The surface our binder covers is a strand at the C-terminal end of the target, together with the loops around it. That target is Protein U from Rhodanobacteraceae, and the binder is a 77-residue miniprotein. Every structure and binding effect we discuss is a computed prediction, and none comes from an experiment.

Here is the target: MNIFSRTSIMAGLALALGYSGIAGADTVTSSFQVRMTVQKACDVTTTAPTDLDFGAHASLATAITGLSTITVTCTPGSPYTVGLGAGLHAATPGDVATRRMSDGASHFVPYQLYQDVGHTTPWGETIGTDTFAATGTGSAQAASVYGLVPSANANAGAYTDTIAVTVTY

And here is the starting binder: MKKQTVLLNFDANDGDSGMYDPNSNESDFEEEIERYVRAVIEKYEEKGYKFLSMDRKPVEFDGKKYVQLILNFEKED

Folding the sequences together gives this model.
């Protein structure tokens, strides 16, 4: 008894991919380096520090405040500090705790400079202790100087001082 | 390397802090500037900084005149 056996021939569908395209031309390559070094920089001179003017007050006035602004531009990501000196008339030269304004006639008004509006964080010139610390952004950064005159009990007159601004970076 | 820039503004309009006296000659003003600059340089040299340069320019702010000094220092790490 002959059984029609259909042998399942796996018909290998030979798709003749007749054409693979032509390879491109050979290429020789070389290279060179381009280099630049950016060095740290700070500028404090483009926008000068503003004067801190306590204004006019009667003798015996107390807790007189004033405000000024220091503007610093430093390299992006660069840590820096701003120190404020003791002035020209400190009772102990170089001691920021003894700052005084003078009238030029041996009369003085004690004052202090602070990093905060509450007058609790002194601003001096000792890195790691009483300097203002920040990180450069490549743009101008403004820092407020908060002044305090605890008492204006002094001879009548005009009182001044000069504060050195030191940027360390 | 650490760098320091010190900014000093000498007020030419205030007799005490400006160091300029219109009744005195220019050399008295220059002598007071030199004295303060020397004190600043000595302070930072005692801290191990090397003095590099000083720039000097007149500046005017809000009708007041100043002599601005810019002192540059560096210290080896």
């Amino acid at each position: 008894m002959n059984i029609f056996s259909r042998t399942s021939i796996m018909a290998g569908l030979a798709l003749a991919l007749g054409y693979s395209g032509i390879a491109g031309a050979d290429t020789v390559t070389s290279s060179f380096q381009v280099r630049m070094t950016v060095q740290k920089a700070c500028d404090v001179t483009t926008t000068a520090p503003t004067d801190l003017d306590f204004g006019a007050h009667a003798s015996l006035a107390t807790a007189i405040t004033g405000l000024s602004t220091i503007t610093v531009t430093c390299t992006p990501g660069s840590p820096y500090t701003v120190g404020l000196g003791a002035g020209l008339h400190a009772a102990t030269p170089g001691d920021v705790a003894t700052r005084r304004m003078s009238d030029g006639a041996s009369h003085f008004v004690p004052y202090q400079l602070y990093q905060d509006v509450g007058h609790t964080t002194p601003w001096g010139e000792t890195i790691g202790t009483d300097t203002f610390a920040a990180t450069g952004t490549g743009s101008a950064q403004a820092a407020s100087v908060y002044g305090l005159v605890p008492s204006a009990n002094a001879n009548a007159g005009a009182y001044t001082d000069t504060i050195a601004v030191t940027v360390t970076y | 390397m650490k760098k320091q820039t010190v900014l000093l503004n000498f007020d030419a309009n205030d007799g005490d802090s400006g160091m300029y006296d219109p009744n005195s000659n220019e050399s008295d003003f220059e002598e007071e500037i030199e004295r303060y600059v020397r004190a600043v340089i000595e302070k930072y040299e005692e801290k191990g900084y090397k003095f590099l340069s000083m720039d000097r320019k007149p500046v005017e702010f809000d009708g007041k005149k100043y002599v601005q000094l810019i002192l540059n220092f560096e210290k080896e790490d």

The binder's first strand pairs with the target's, making backbone hydrogen bonds from K3, T5 and L7 to target Y169, V167 and V165. Its helix reaches target L88, E125 and T166, and its second and third strands meet the loop from target T45 to D51. We compare each candidate with the incumbent, the best design so far, and its mutations carry forward only if it takes over.

## Candidate 1

As long as L8I, S17A, F61W and Q68I are included, the binder is predicted to underperform the incumbent. On the second strand, F61 rests against target T50, whereas the larger tryptophan only grazes T50 and D51. I8 keeps leucine's contact with target A164, and positions 17 and 68 do little either way. Looser packing at 61 may contribute, but four changes arrive together. We keep the starting design.

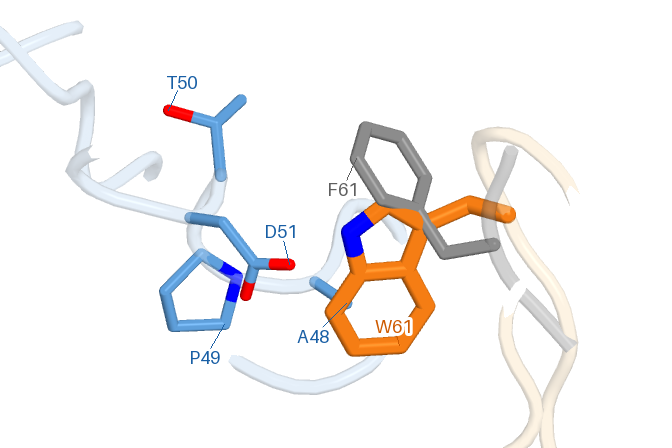
F61W beside target A48, P49, T50 and D51, with the old side chain gray, the new one orange and target residues blue. Throughout, dashed lines are the polar contacts of just the one model drawn; the description keeps to bonds found in a majority of the models.

## Candidate 2

What T5I and D16G do to predicted binding is strengthen it. Isoleucine keeps the first strand's backbone bond to target V167 and adds side-chain contact with target C42 and Y169. It has a nonpolar group where threonine has a hydroxyl, which plausibly suits these hydrophobic neighbors. Loop position 16 has no lasting contact before or after, though we cannot exclude a contribution. Both mutations carry forward.

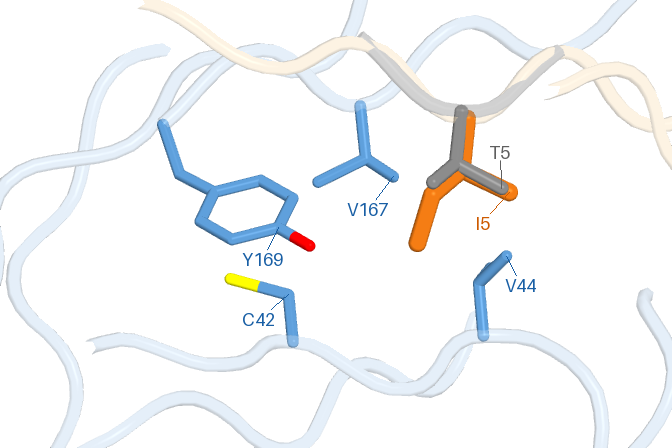
T5I among target C42, V44, V167 and Y169.

## Candidate 3

For K3W, K43L, F61L and Q68L, the model expects binding to fall sharply. It cannot place this binder reliably, so we have only the old contacts to go on. K3 lies against target Y169, and K43 on the helix forms a salt bridge with target E125, which leucine cannot do. Positions 61 and 68 merely brush target A48, making the two lysines the likelier losses. The incumbent stays.

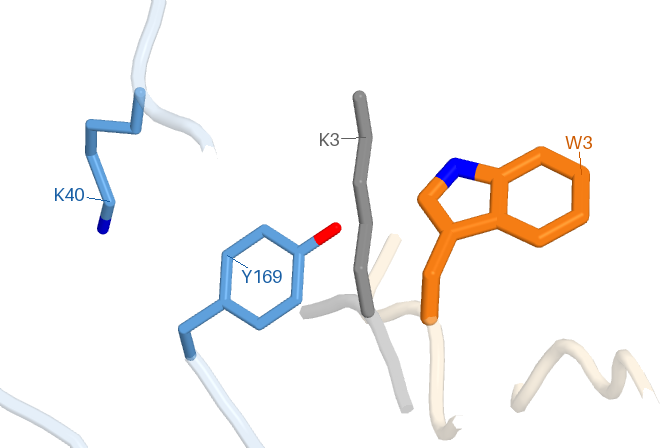
K3W near target K40 and Y169.

## Candidate 4

With I5T and S17N included, the binder is expected to fall behind the incumbent. Threonine retains the backbone bond to target V167 but gives up C42 and Y169, while loop position 17 loses a faint touch on target T160. Because G16 is still present, this reversal points toward isoleucine as the source of the earlier gain, although S17N clouds the comparison. We keep I5.

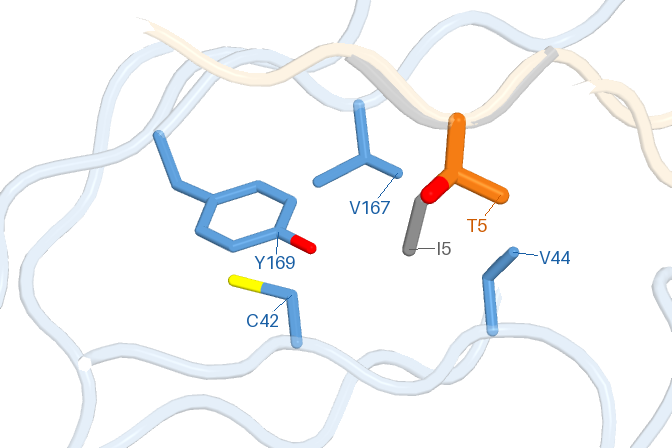
I5T with target C42, V44, V167 and Y169.

## Candidate 5

What N13E, D14A, S17D and Y20M do in the model is strengthen binding. All four sit in the loop after the binder's first strand. D17 makes a hydrogen bond involving the backbone with target T160, which serine only skimmed. Position 20 shifts a light touch from target L88 to G104, and 13 and 14 remain unengaged. Binder Y36 also picks up target G87. Perhaps the loop now seats better; all four mutations enter the incumbent.

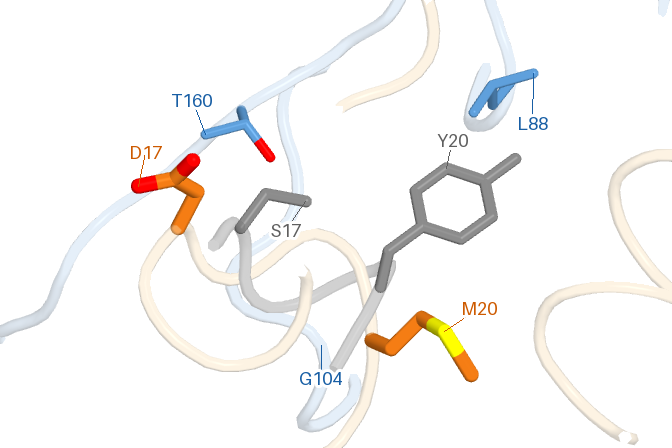
S17D and Y20M with target L88, G104 and T160.

## Candidate 6

For I5Y, M19S, E32Y and F61H, the model expects a steep drop in binding. Tyrosine at 5 lies against target V44, T45 and V167 instead of C42 and Y169, suggesting that its ring does not fit where isoleucine sits. S19 gives up methionine's contact with target L88, H61 loses target A48, and Y32 stays marginal. Binder K64 also loses its salt bridge to target D51. With losses this scattered, we cannot blame one mutation, and none is kept.

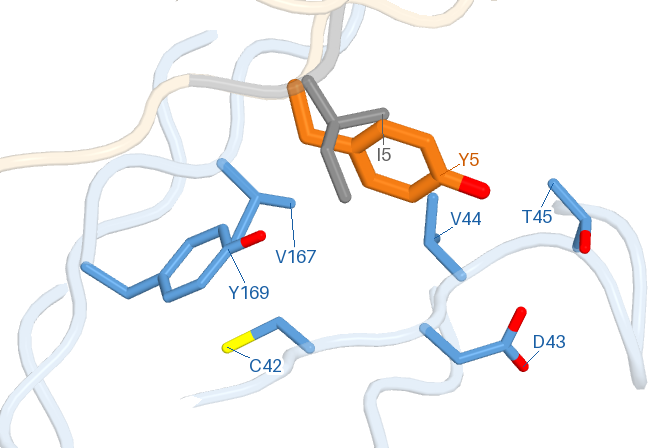
I5Y with target C42, D43, V44, T45, V167 and Y169.

## Candidate 7

As long as L8M, G18L, E32V and Y44Q are included, predicted binding lies far below the incumbent's. No dependable complex emerges. In the incumbent, L8 rests on target A164 and Y44 on the helix hydrogen-bonds to target T166, while G18 and E32 sit at the fringe. Replacing a glycine can strain a loop, but the contacts do not identify the cause. We set this candidate aside.

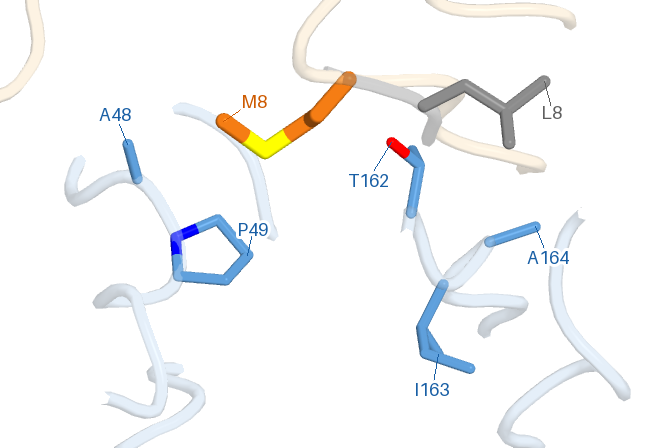
L8M near target A48, P49, T162, I163 and A164.

## Candidate 8

What L8M and F61K do to predicted binding is weaken it. Methionine still covers target A164. Lysine trades phenylalanine's packing on target A48 for a hydrogen bond to the backbone of P49 and a salt bridge with D51. That sounds attractive, but binder K64 loses its own bridge to D51, and binder F10 and Y36 lose target L88 and G87, respectively. Those losses may outweigh the gains. The incumbent stands.

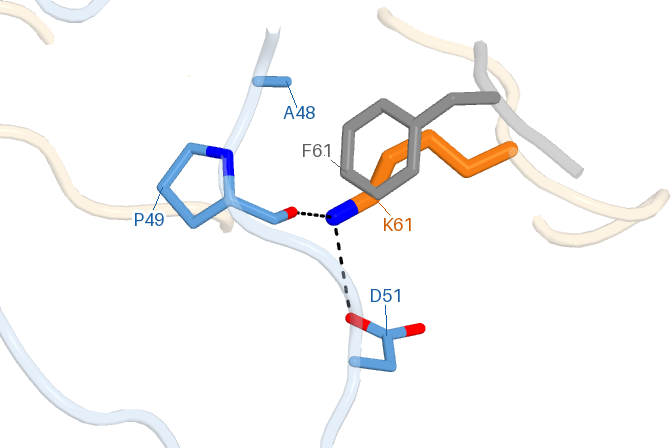
F61K beside target A48, P49 and D51.

## Candidate 9

For K2W, L7N, K43R and F61Y, the model expects binding to fall. Asparagine at 7 keeps the strand pairing and target V44 but no longer reaches P49, leaving a polar group on a nonpolar patch. Arginine at 43 keeps the charge yet loses the salt bridge to target E125. W2 gains packing on target Y169, and Y61 bonds to the backbone of target T45, apparently without making up the difference. Nothing carries forward.

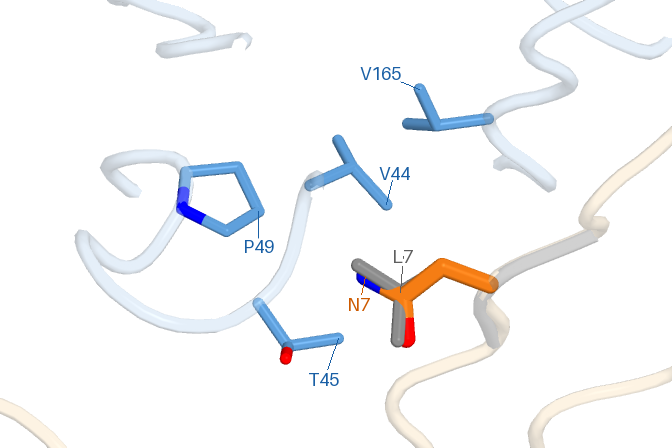
L7N with target V44, T45, P49 and V165.

## Candidate 10

With K3E, F10L, M19F and Y44F included, the binder is predicted to trail the incumbent by a wide margin. Its position on the target is uncertain. The mutations reverse the charge beside target Y169, remove the ring lying on target L88 and T162, stiffen another side chain on L88, and delete the hydroxyl that bonds to target T166. Any of these could matter, and we keep none.

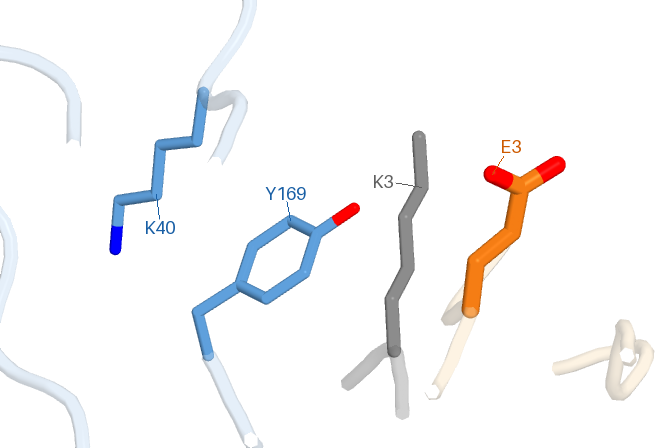
K3E near target K40 and Y169.

## Candidate 11

What K2Q, I5V, Y49A and Y66W do to computed binding is weaken it. Valine is just one carbon smaller than isoleucine, yet it contacts target V44 instead of C42 and Y169. On the third strand, W66 lies against target D51 without tyrosine's hydrogen bond. Q2 gains target T168, A49 loses a faint touch there, and binder F10 leaves target L88. Reach at position 5 may matter as well as hydrophobicity. The incumbent remains.

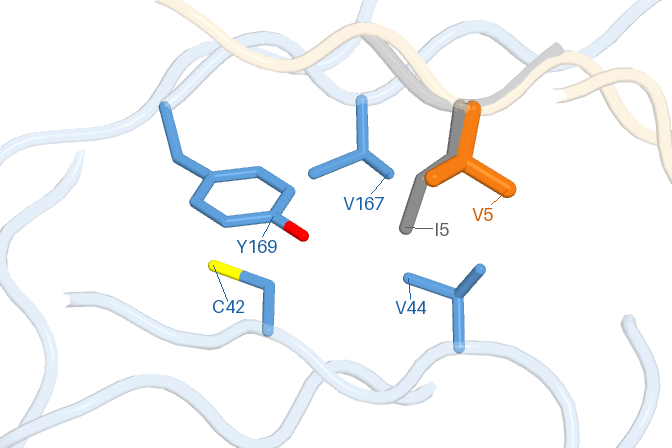
I5V among target C42, V44, V167 and Y169.

## Candidate 12

For G15P, V40I, Y44K and D62E, the model expects binding to rise. The contacts do not readily explain this. On the helix, K44 gives up tyrosine's hydrogen bond to target T166, and I40 only just reaches target A164. Neither P15 nor E62 holds a contact, though proline may help by restricting the loop. All four carry forward, so that hydrogen bond appears dispensable here.

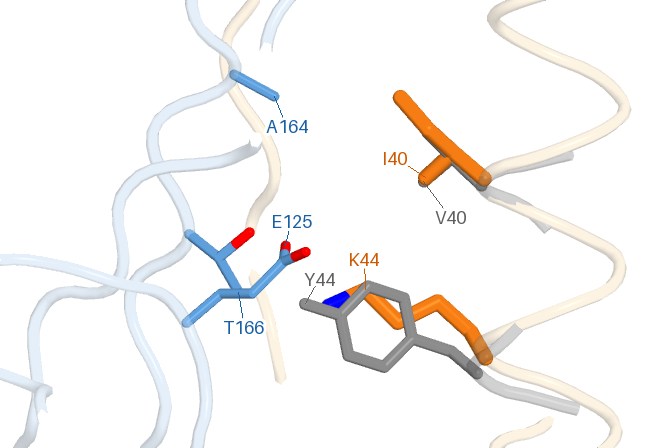
Y44K and V40I with target E125, A164 and T166.

## Candidate 13

As long as Q4K and I5M are included, the binder is predicted to underperform the incumbent. Lysine preserves glutamine's packing on target T166 and T168 and the hydrogen bond to T168. Methionine keeps the backbone bond but loses target C42 and Y169. Position 5 is therefore the likelier cause, perhaps because a flexible, unbranched chain settles less well there. Neither mutation is kept.

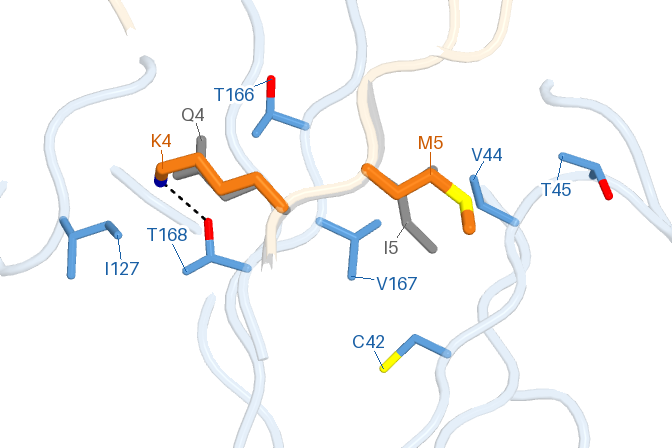
I5M and Q4K with target C42, V44, T45, I127, T166, V167 and T168.

## Candidate 14

What Q4E and L8I do to predicted binding is leave it about as it is. Glutamate makes the same contacts with target T166 and T168, and isoleucine still covers target A164. Neutral, positive and negative side chains at 4 have now all held those contacts, suggesting that length and hydrogen bonding count for more than charge. The incumbent keeps its place.

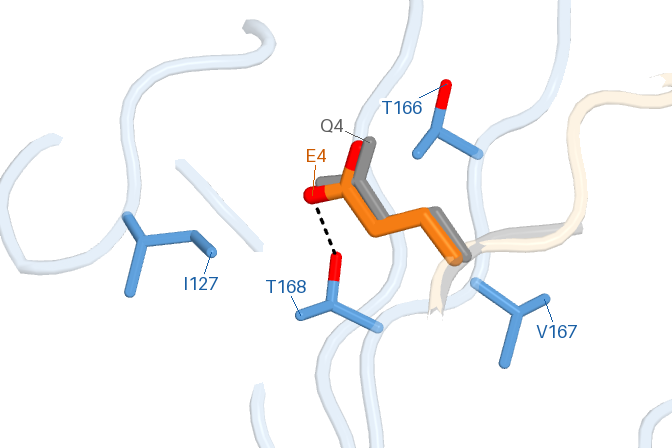
Q4E with target I127, T166, V167 and T168.

## Candidate 15

For L7Q, L8G, F10R and P15A, the model expects a large fall in binding. It finds no convincing arrangement of the pair. Three hydrophobic side chains vanish from the first strand: L7 from target V44 and P49, L8 from A164, and F10 from L88 and T162. Glycine also favors strands poorly, and the loop loses its proline. Stripping the strand is a plausible cause, and we stay with the incumbent.

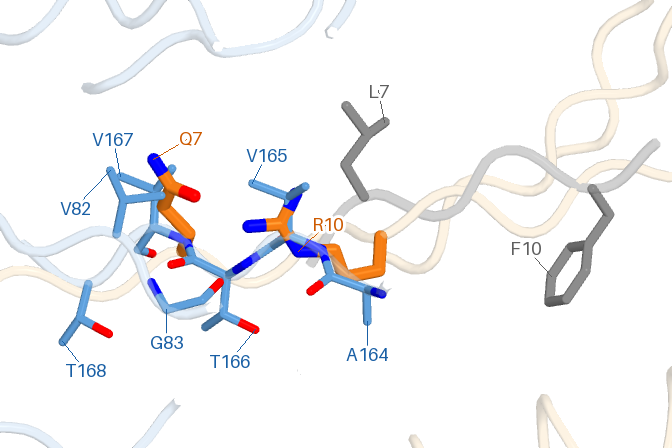
L7Q and F10R, overlaid on the incumbent's pose, with target V82, G83 and A164 through T168.

## Candidate 16

With E31K, E32V, Y36E and F61K included, the binder is predicted to outbind the incumbent. K61 again leaves target A48 for the P49 backbone and D51. On the helix, E36 keeps target L88 but not G87, V32 grazes L88, and K31 makes no lasting contact. In the binder's loop, A14 now meets target T160, and P15 meets D103 and A158. Both F61K and E32V appear in earlier candidates with weaker predicted binding, so their context seems to matter. All four carry forward.

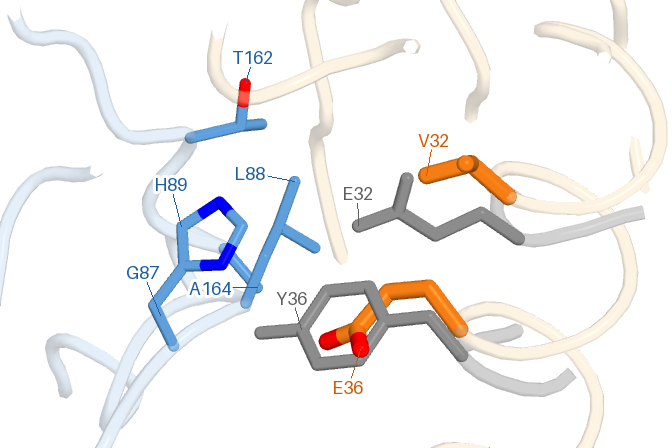
Y36E and E32V with target G87, L88, H89, T162 and A164.

## Candidate 17

What K44R and I70Y do to modelled binding is leave it essentially unchanged. Arginine restores a hydrogen bond to target T166, tyrosine on the third strand covers target T45 as isoleucine does, and binder L7 also gains T45. Again, the bond from position 44 seems to count for little. The incumbent stays.

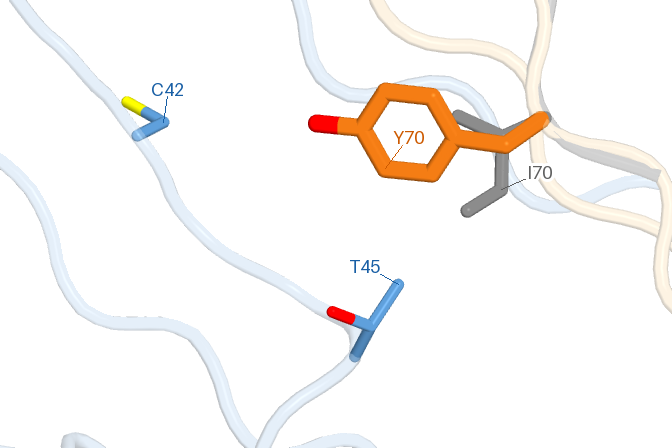
I70Y beside target C42 and T45.

## What this target asks for

The best design is candidate 16, which accumulates the mutations of candidates 2, 5 and 12 along with its own. It is predicted to bind far better than the start, with a confidently modelled interface.

Its sequence is: MKKQIVLLNFDAEAPGDGMMDPNSNESDFEKVIEREVRAIIEKKEEKGYKFLSMDRKPVEKEGKKYVQLILNFEKED

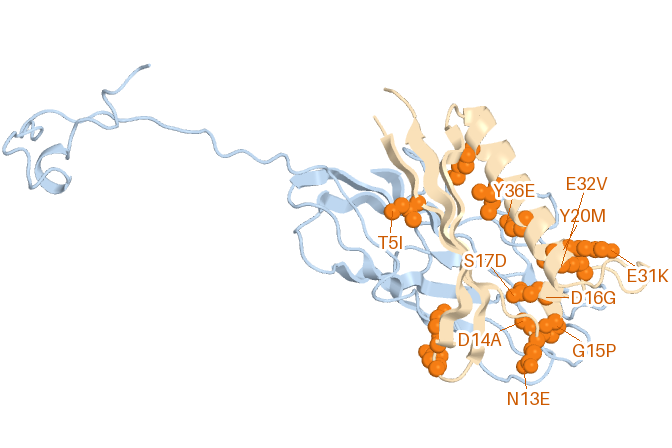
The whole final complex, with the target pale blue, the binder pale orange and side chains that differ from the start as orange spheres.

The predictions favor a first strand paired with target V165, V167 and Y169 and supported by hydrophobic side chains. The clearest preference is isoleucine at binder position 5, the only residue tried that packs against both target C42 and Y169. Leucine at 7 covers target V44 and P49, leucine or isoleucine at 8 covers A164, and phenylalanine at 10 covers L88 and T162. Position 4 accepts glutamine or glutamate, and K3 lies along target Y169.

Around that strand, they favor a loop whose A14, P15, G16 and D17 settle onto the region of target T160. They also favor K43 facing target E125, and Y66 and, in this setting, K61 facing target D51. Binder E62 sits near that same aspartate, a like-charge pairing to watch.

Avoid polar replacements on the strand's hydrophobic positions, and be wary of replacing K3, F10 or K43, remembering that those changes always come bundled with others. Finally, judge a new hydrogen bond or salt bridge by what happens across the whole interface, because on this target gaining one does not reliably improve predicted binding.